# Exploring a nanobody's interface with a DUF1266 protein

The target is a DUF1266 domain-containing protein from *Pasteurella testudinis*: MLYSKTVQDFGYKTVNFKTKTNVAGFDIIRFIWVARSSFTLGYIPEENVRNALWNAAQFIAASYESWEQLGYSYLVTFLNWNLTSNYDESTYSYITERVTAINQLFSESNSPLKGTSLDILRTIIEKELADNNKQDSII

The starting binder is a nanobody: QVQLQESGGGLVQAGGSLRLSCAASGSDLGTQLFGWYRQAPGKQREFVAISFVGLTNYAGSVKGRFTISRDNAKNTVYLQMNSLEPEDTAVYYCNVVEYRKAYWGQGTQVTVSA

Predicted starting complex, target first:
Amino acid sequence: MLYSKTVQDFGYKTVNFKTKTNVAGFDIIRFIWVARSSFTLGYIPEENVRNALWNAAQFIAASYESWEQLGYSYLVTFLNWNLTSNYDESTYSYITERVTAINQLFSESNSPLKGTSLDILRTIIEKELADNNKQDSII
Amino acid sequence: QVQLQESGGGLVQAGGSLRLSCAASGSDLGTQLFGWYRQAPGKQREFVAISFVGLTNYAGSVKGRFTISRDNAKNTVYLQMNSLEPEDTAVYYCNVVEYRKAYWGQGTQVTVSA
């Protein structure tokens, strides 16, 4: 029955989202990890990693209403990947650990997500783009 | 400097289809973030669709009816619009974002009659 289980069955909070959650969260987070790792290892220059991360942030801000919806989008694909093979107790434990880690990211006092929201991120992005385009349009 | 030109707009009856194109010049469309936005008379410009590294997302009002795609060999981004409704009437703009600067086309008018 593990194949029929949901991320809520592994302890993720059920959150009513206004929009249907896409399945891109796993891939976009892996993209961010690869971009940062590529910079750290010296494969790409700083400008390229900053541009890649800025574009990833814009995709996330356009795609999700909250950090929790991004987390849900990530875990749906993560669960599906781990359930495509034979189930055992180590698979269950592994999924549960990842769900627990994600929940802690939302709740811990030293989390970088504390005091932030995707609405704040959207406001920052919109202002930055408007300021840059306004400057060029005047010229 | 990136230049973007939309085309493919026009007048269409409700239920009909259009395909918008956005041709780029002055930069390789190997840039990673593309979008479509629209602005109806008297309204703010609103998000329609975005594509980034093969991932896509859509505004709820168009999901299932619109499809964003790209052809890198032709340096062109597309928006396939099916099951059009009068509420889809707007000027449609394509957008490319490189770092902190957005490039916009001049827009193409889409008018959907009842």

The site is mostly helical. The target's Ala24, Ile28, Phe31, Ala56 and Phe59 form a hydrophobic patch under the nanobody's CDR2 loop, while CDR3 meets a more polar area around the target's Arg50, Asn51 and Trp54. Numbering is sequential along each chain, with no antibody scheme. All structures and binding outcomes here are computed, not measured.

## L33Y/V53F/V97E

Is binding lost with L33Y/V53F/V97E? Yes, predicted binding declines sharply. Originally, the binder's Leu33 and Val97 rest against target Gln58, and its Val53 against target Phe31. The variant cannot be placed reliably. Larger rings or the new charge may fit poorly, but their effects cannot be separated.

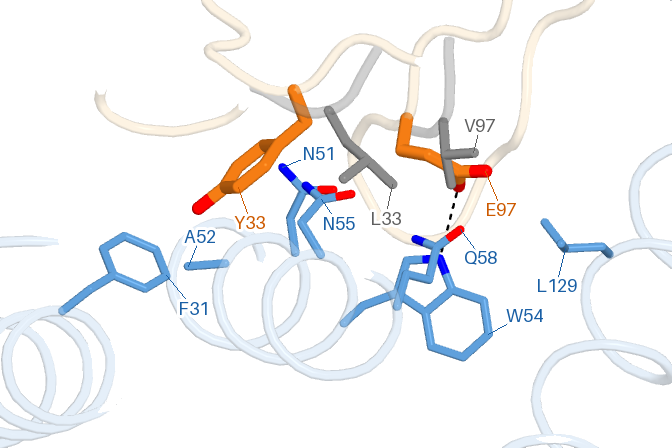
V97E and L33Y near target Asn55 and Gln58, with old side chains gray, new ones orange and target residues blue. In every panel, a dashed line is a polar contact in that particular model; only those that persist from model to model count as bonds in the text.

## Y99N

Does Y99N bind better or worse than the starting design? Better; predicted binding improves, and the replacement is carried forward. The binder's Tyr99 lies against target Arg50 and Asn51, whereas the smaller Asn99 hydrogen-bonds to that Asn51. Next door, binder Arg100 trades its salt bridge with target Glu128 for one with Glu47 and also bonds to Asn51. Removing the ring may let the arginine settle more favorably.

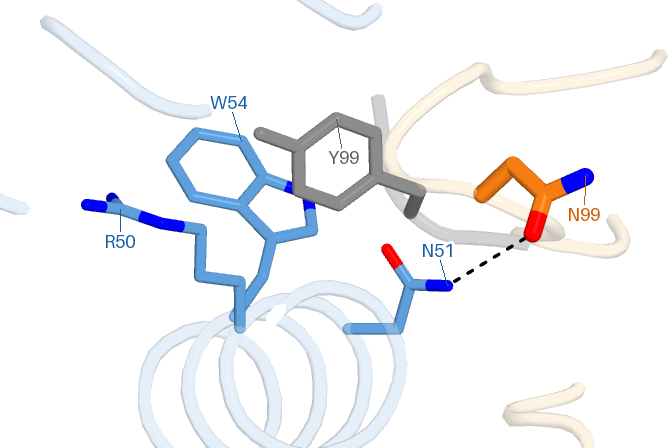
Y99N beside target Arg50, Asn51 and Trp54.

## F52H

Does F52H damage binding? It does; modelled binding suffers. The binder's Phe52 touches target Ile28, Phe31, Asn55, Ala56 and Phe59. Histidine loses Ile28 and Ala56, suggesting that a smaller, more polar ring fills this hydrophobic patch less well.

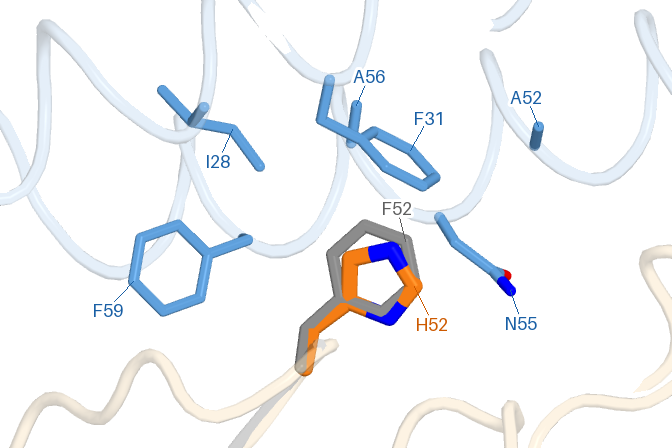
F52H among target Ile28, Phe31, Ala56 and Phe59.

## F52Q/L55N/A102F

Is the binder improved by F52Q/L55N/A102F? It appears not; predicted binding worsens greatly. The binder's Phe52 and Leu55 cover target Ile28 and Phe59, and its Ala102 meets target Leu129. No convincing complex emerges after the change. Two polar amides probably suit the patch badly, though the added ring could also interfere.

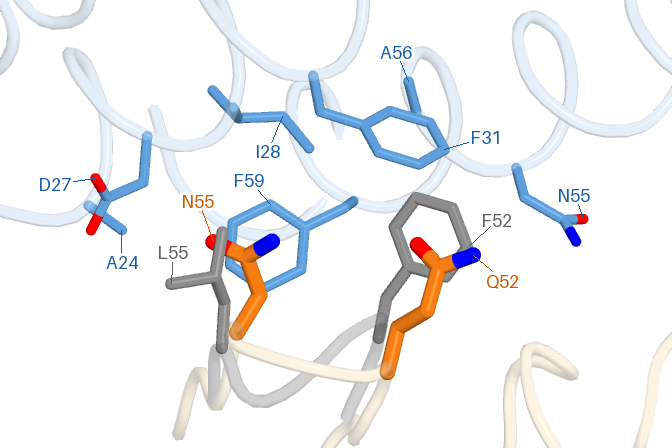
F52Q and L55N, laid onto the earlier design's pose, near target Ile28 and Phe59.

## F52W/L55M/R100A

Is binding lost with F52W/L55M/R100A? Yes, it is predicted to decline. The binder's Trp52 and Met55 still cover the patch. Its Ala100, however, keeps only target Trp54, giving up the arginine's links to Glu47, Arg50 and Asn51. That loss plausibly outweighs new hydrogen bonds from binder Gln32 and Tyr37, although this variant does not isolate it.

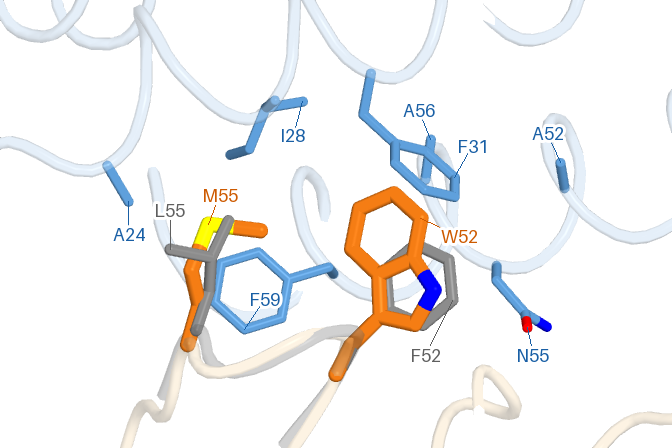
F52W and L55M against target Ala24, Ile28, Phe31 and Phe59.

## T56N/N95L/V97F

Would T56N/N95L/V97F bind better or worse than the best design so far? Worse; computed binding drops. All three original binder residues only graze the target. Afterward, Phe97 rests on target Gln58, Asn56 remains peripheral and Leu95 has no consistent partner. These contacts do not explain the drop.

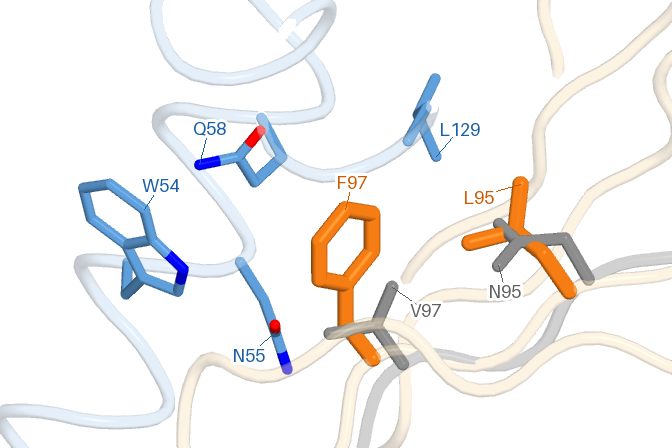
V97F and N95L near target Gln58 and Leu129.

## L33D/N57S/R100F

Does L33D/N57S/R100F harm binding? It does; predicted binding suffers badly, with no dependable placement. The binder gives up Leu33's packing against target Phe59, Asn57's hydrogen bonds to target Asn22 and Ala62, and Arg100's salt bridge. Any of these losses could matter.

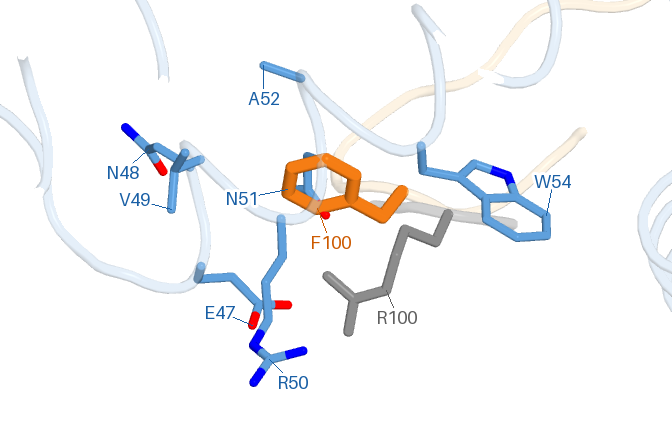
R100F, laid onto the earlier design's pose, near target Glu47, Arg50 and Trp54.

## L55F

Is L55F an improvement? It appears not; modelled binding is far worse. Like the leucine, binder Phe55 touches target Ala24, Asp27, Ile28 and Phe59, but binder Asn57 loses its hydrogen bond to target Asn22. The rigid ring may shift the loop, though the contacts hardly explain so large a fall.

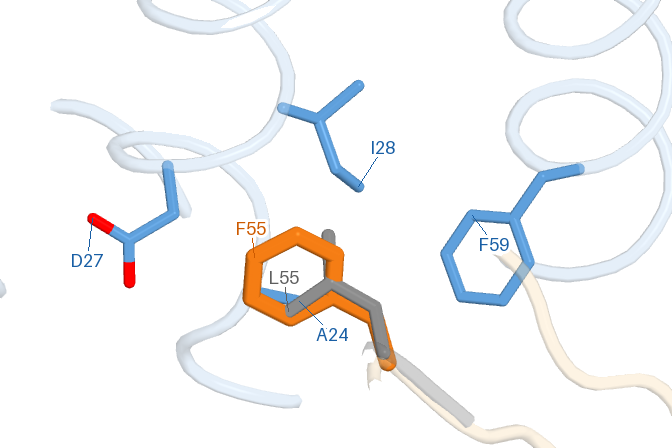
L55F against target Ala24, Asp27, Ile28 and Phe59.

## R100G

Is binding lost with R100G? Yes, predicted binding declines steeply. The binder's Arg100 pairs with target Glu47, hydrogen-bonds to Asn51 and lies along Arg50 and Trp54. Glycine has no side chain to do this and may also loosen the loop; the resulting pose is uncertain.

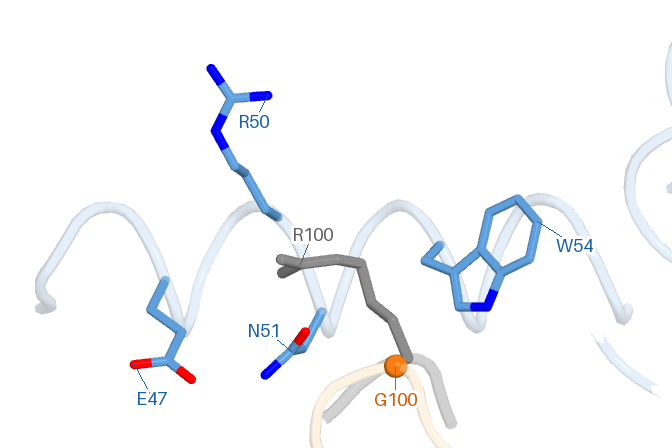
R100G beside target Glu47, Arg50, Asn51 and Trp54.

## L33I/L55G/N95K

If you ordered L33I/L55G/N95K, should you expect better or worse binding? Much worse, by prediction, and no trustworthy pose is found. Glycine removes binder Leu55's hydrophobic cover, isoleucine changes the branching beside target Asn55, and lysine adds charge near target Leu129. None can be blamed alone.

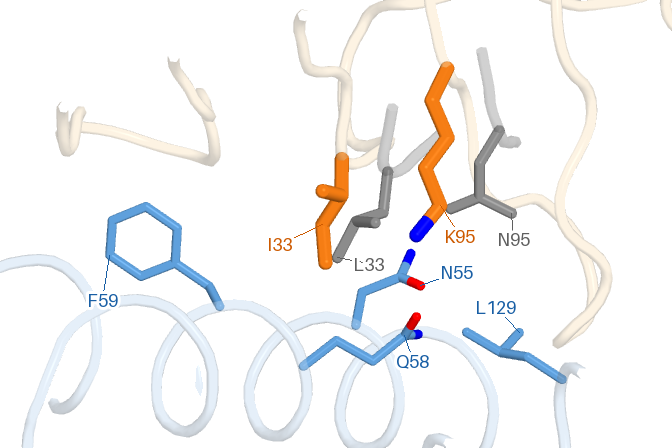
L33I and N95K near target Asn55, Gln58 and Leu129.

## F52N

Does F52N damage binding? It does; computed binding suffers severely, and the nanobody has no clear placement. A small amide probably cannot replace binder Phe52 against target Phe31 and Phe59. Histidine's milder loss fits this reading, since it at least keeps a ring.

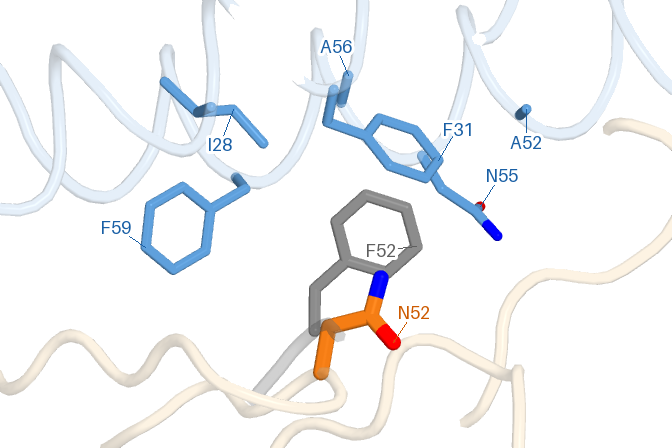
F52N, laid onto the earlier design's pose, among target Ile28, Phe31 and Phe59.

## R100S

Is the binder improved by R100S? It appears not; predicted binding worsens greatly, leaving the pose unresolved. Serine can hydrogen-bond but lacks the reach and charge that binder Arg100 offers target Glu47. Every variant without this arginine fares worse, suggesting that those features matter.

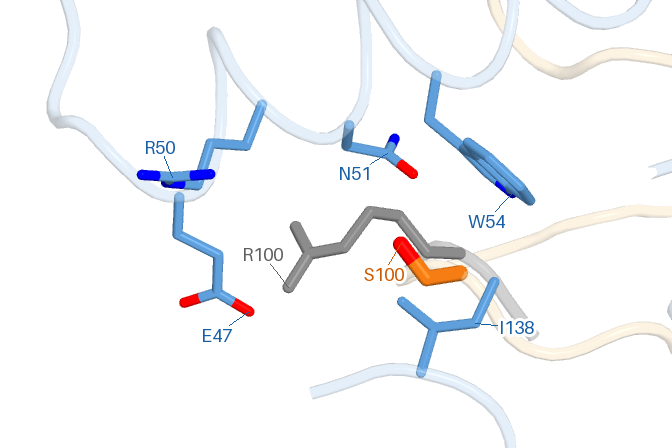
R100S near target Glu47, Asn51 and Trp54.

## F52W

Is binding lost with F52W alone? No, predicted binding is preserved, though without a gain Phe52 stays. Binder Trp52 loses target Ile28 but keeps Phe31, Asn55, Ala56 and Phe59, so a large hydrophobic ring seems sufficient. Tryptophan alone is therefore unlikely to explain the decline with F52W/L55M/R100A.

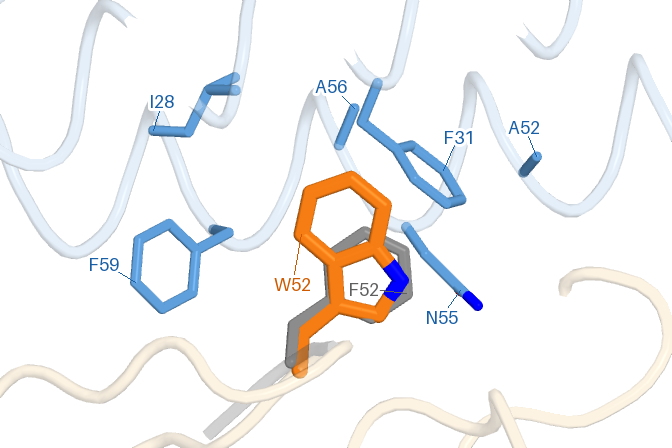
F52W among target Phe31, Asn55, Ala56 and Phe59.

## L33P/V53L/L55M

Does L33P/V53L/L55M bind better or worse than the best design so far? Better; predicted binding improves, and all three replacements are carried forward. Binder Pro33 keeps target Asn55 and Gln58 but loses Phe59. The binder's Leu53 still meets target Phe31, its Met55 retains the leucine's partners, and its Val97 now rests on target Gln58. Proline may steady CDR1 while the longer side chains fit the patch more closely, but the credit belongs to the set.

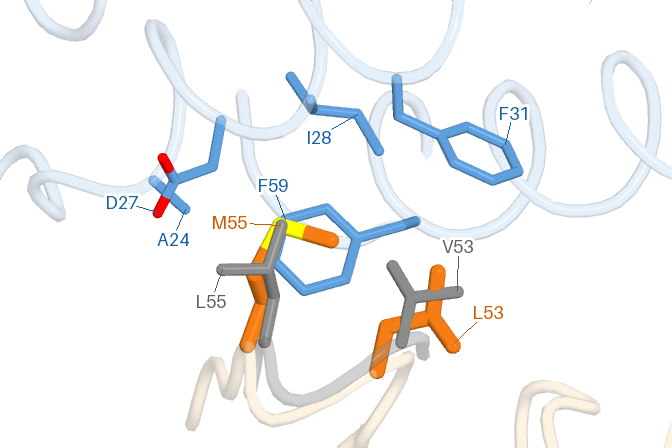
L55M and V53L against target Ala24, Ile28, Phe31 and Phe59.

## N57P/N99Y/Y103N

Does N57P/N99Y/Y103N hurt binding? It does; modelled binding suffers heavily, with no credible pose. Proline cannot reproduce binder Asn57's hydrogen bonds to target Asn22 and the Ala62 backbone, and N99Y reverses an earlier gain. Binder Tyr103 has no stable target contact, though replacing it could affect loop shape.

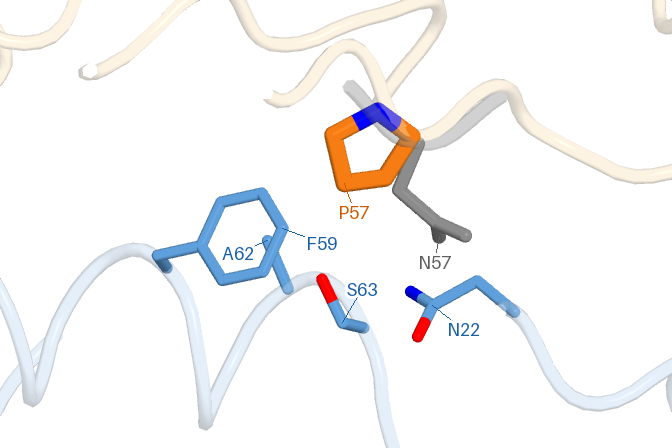
N57P, laid onto the earlier design's pose, near target Asn22, Ala62 and Ser63.

## V97N

Is the binder improved by V97N? It appears not; predicted binding is about the same, so Val97 stays. Packing against target Gln58 gives way to hydrogen bonds from binder Asn97 and Asn95. The new bonds may only repay the cost of taking those amides out of water.

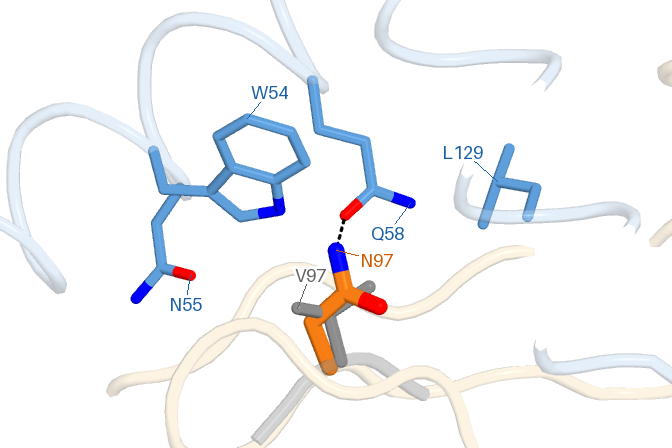
V97N near target Trp54, Gln58 and Leu129.

## I50Q/M55L/A102W

Is binding lost with I50Q/M55L/A102W? Yes, predicted binding declines sharply. Binder Ile50 touches target Gln58, Phe59 and Ala62, while glutamine keeps only Phe59. Binder Leu55 retains the methionine's partners, and Trp102 adds target Gln58. Elsewhere, the binder's Phe47, Asn57 and Arg100 lose their links to target Ala62, Asn22 and Arg50, respectively, suggesting that the replacements together unsettle the interface.

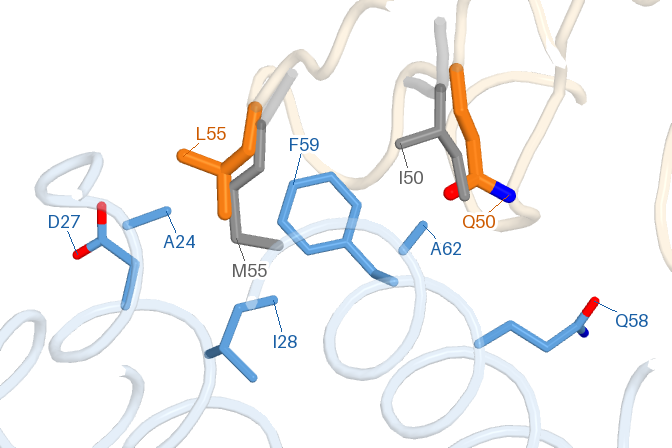
M55L and I50Q near target Ile28, Gln58, Phe59 and Ala62.

## The design with L33P/V53L/L55M/Y99N

The best design overall is: QVQLQESGGGLVQAGGSLRLSCAASGSDLGTQPFGWYRQAPGKQREFVAISFLGMTNYAGSVKGRFTISRDNAKNTVYLQMNSLEPEDTAVYYCNVVENRKAYWGQGTQVTVSA

Its predicted binding is far better than the start's, and its modelled interface is moderately confident.

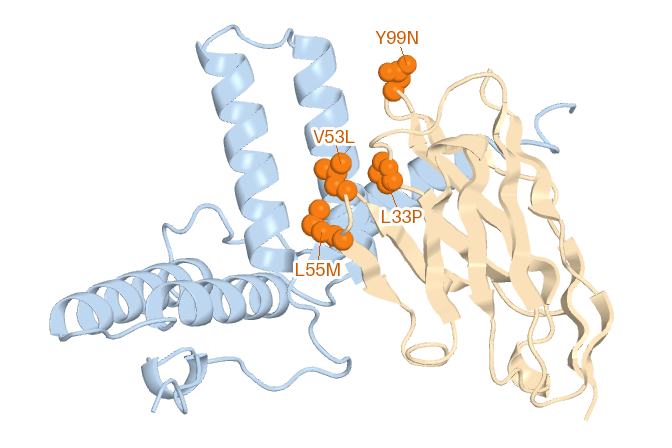
The whole complex, with the target pale blue, the binder pale orange and the side chains changed from the start as orange spheres.

## What this target wants

On the target's hydrophobic patch, the predictions favor a large aromatic ring at binder position 52, either phenylalanine or tryptophan. Around it they favor nonaromatic hydrophobic side chains at 50, 53 and 55, with Leu53 and Met55 doing best in combination with Pro33.

On the polar side, they favor binder Arg100 reaching target Glu47, with asparagine rather than tyrosine at binder position 99 beside target Asn51. The best design also keeps binder Asn57 for its hydrogen bonds, although that residue is never replaced alone. Position 97 accepts valine or asparagine.

The predictions argue against smaller polar residues at binder position 52, phenylalanine at 55, and short, uncharged residues at 100. Polar residues at 50 or 55 also look risky, but that evidence comes only from combined replacements.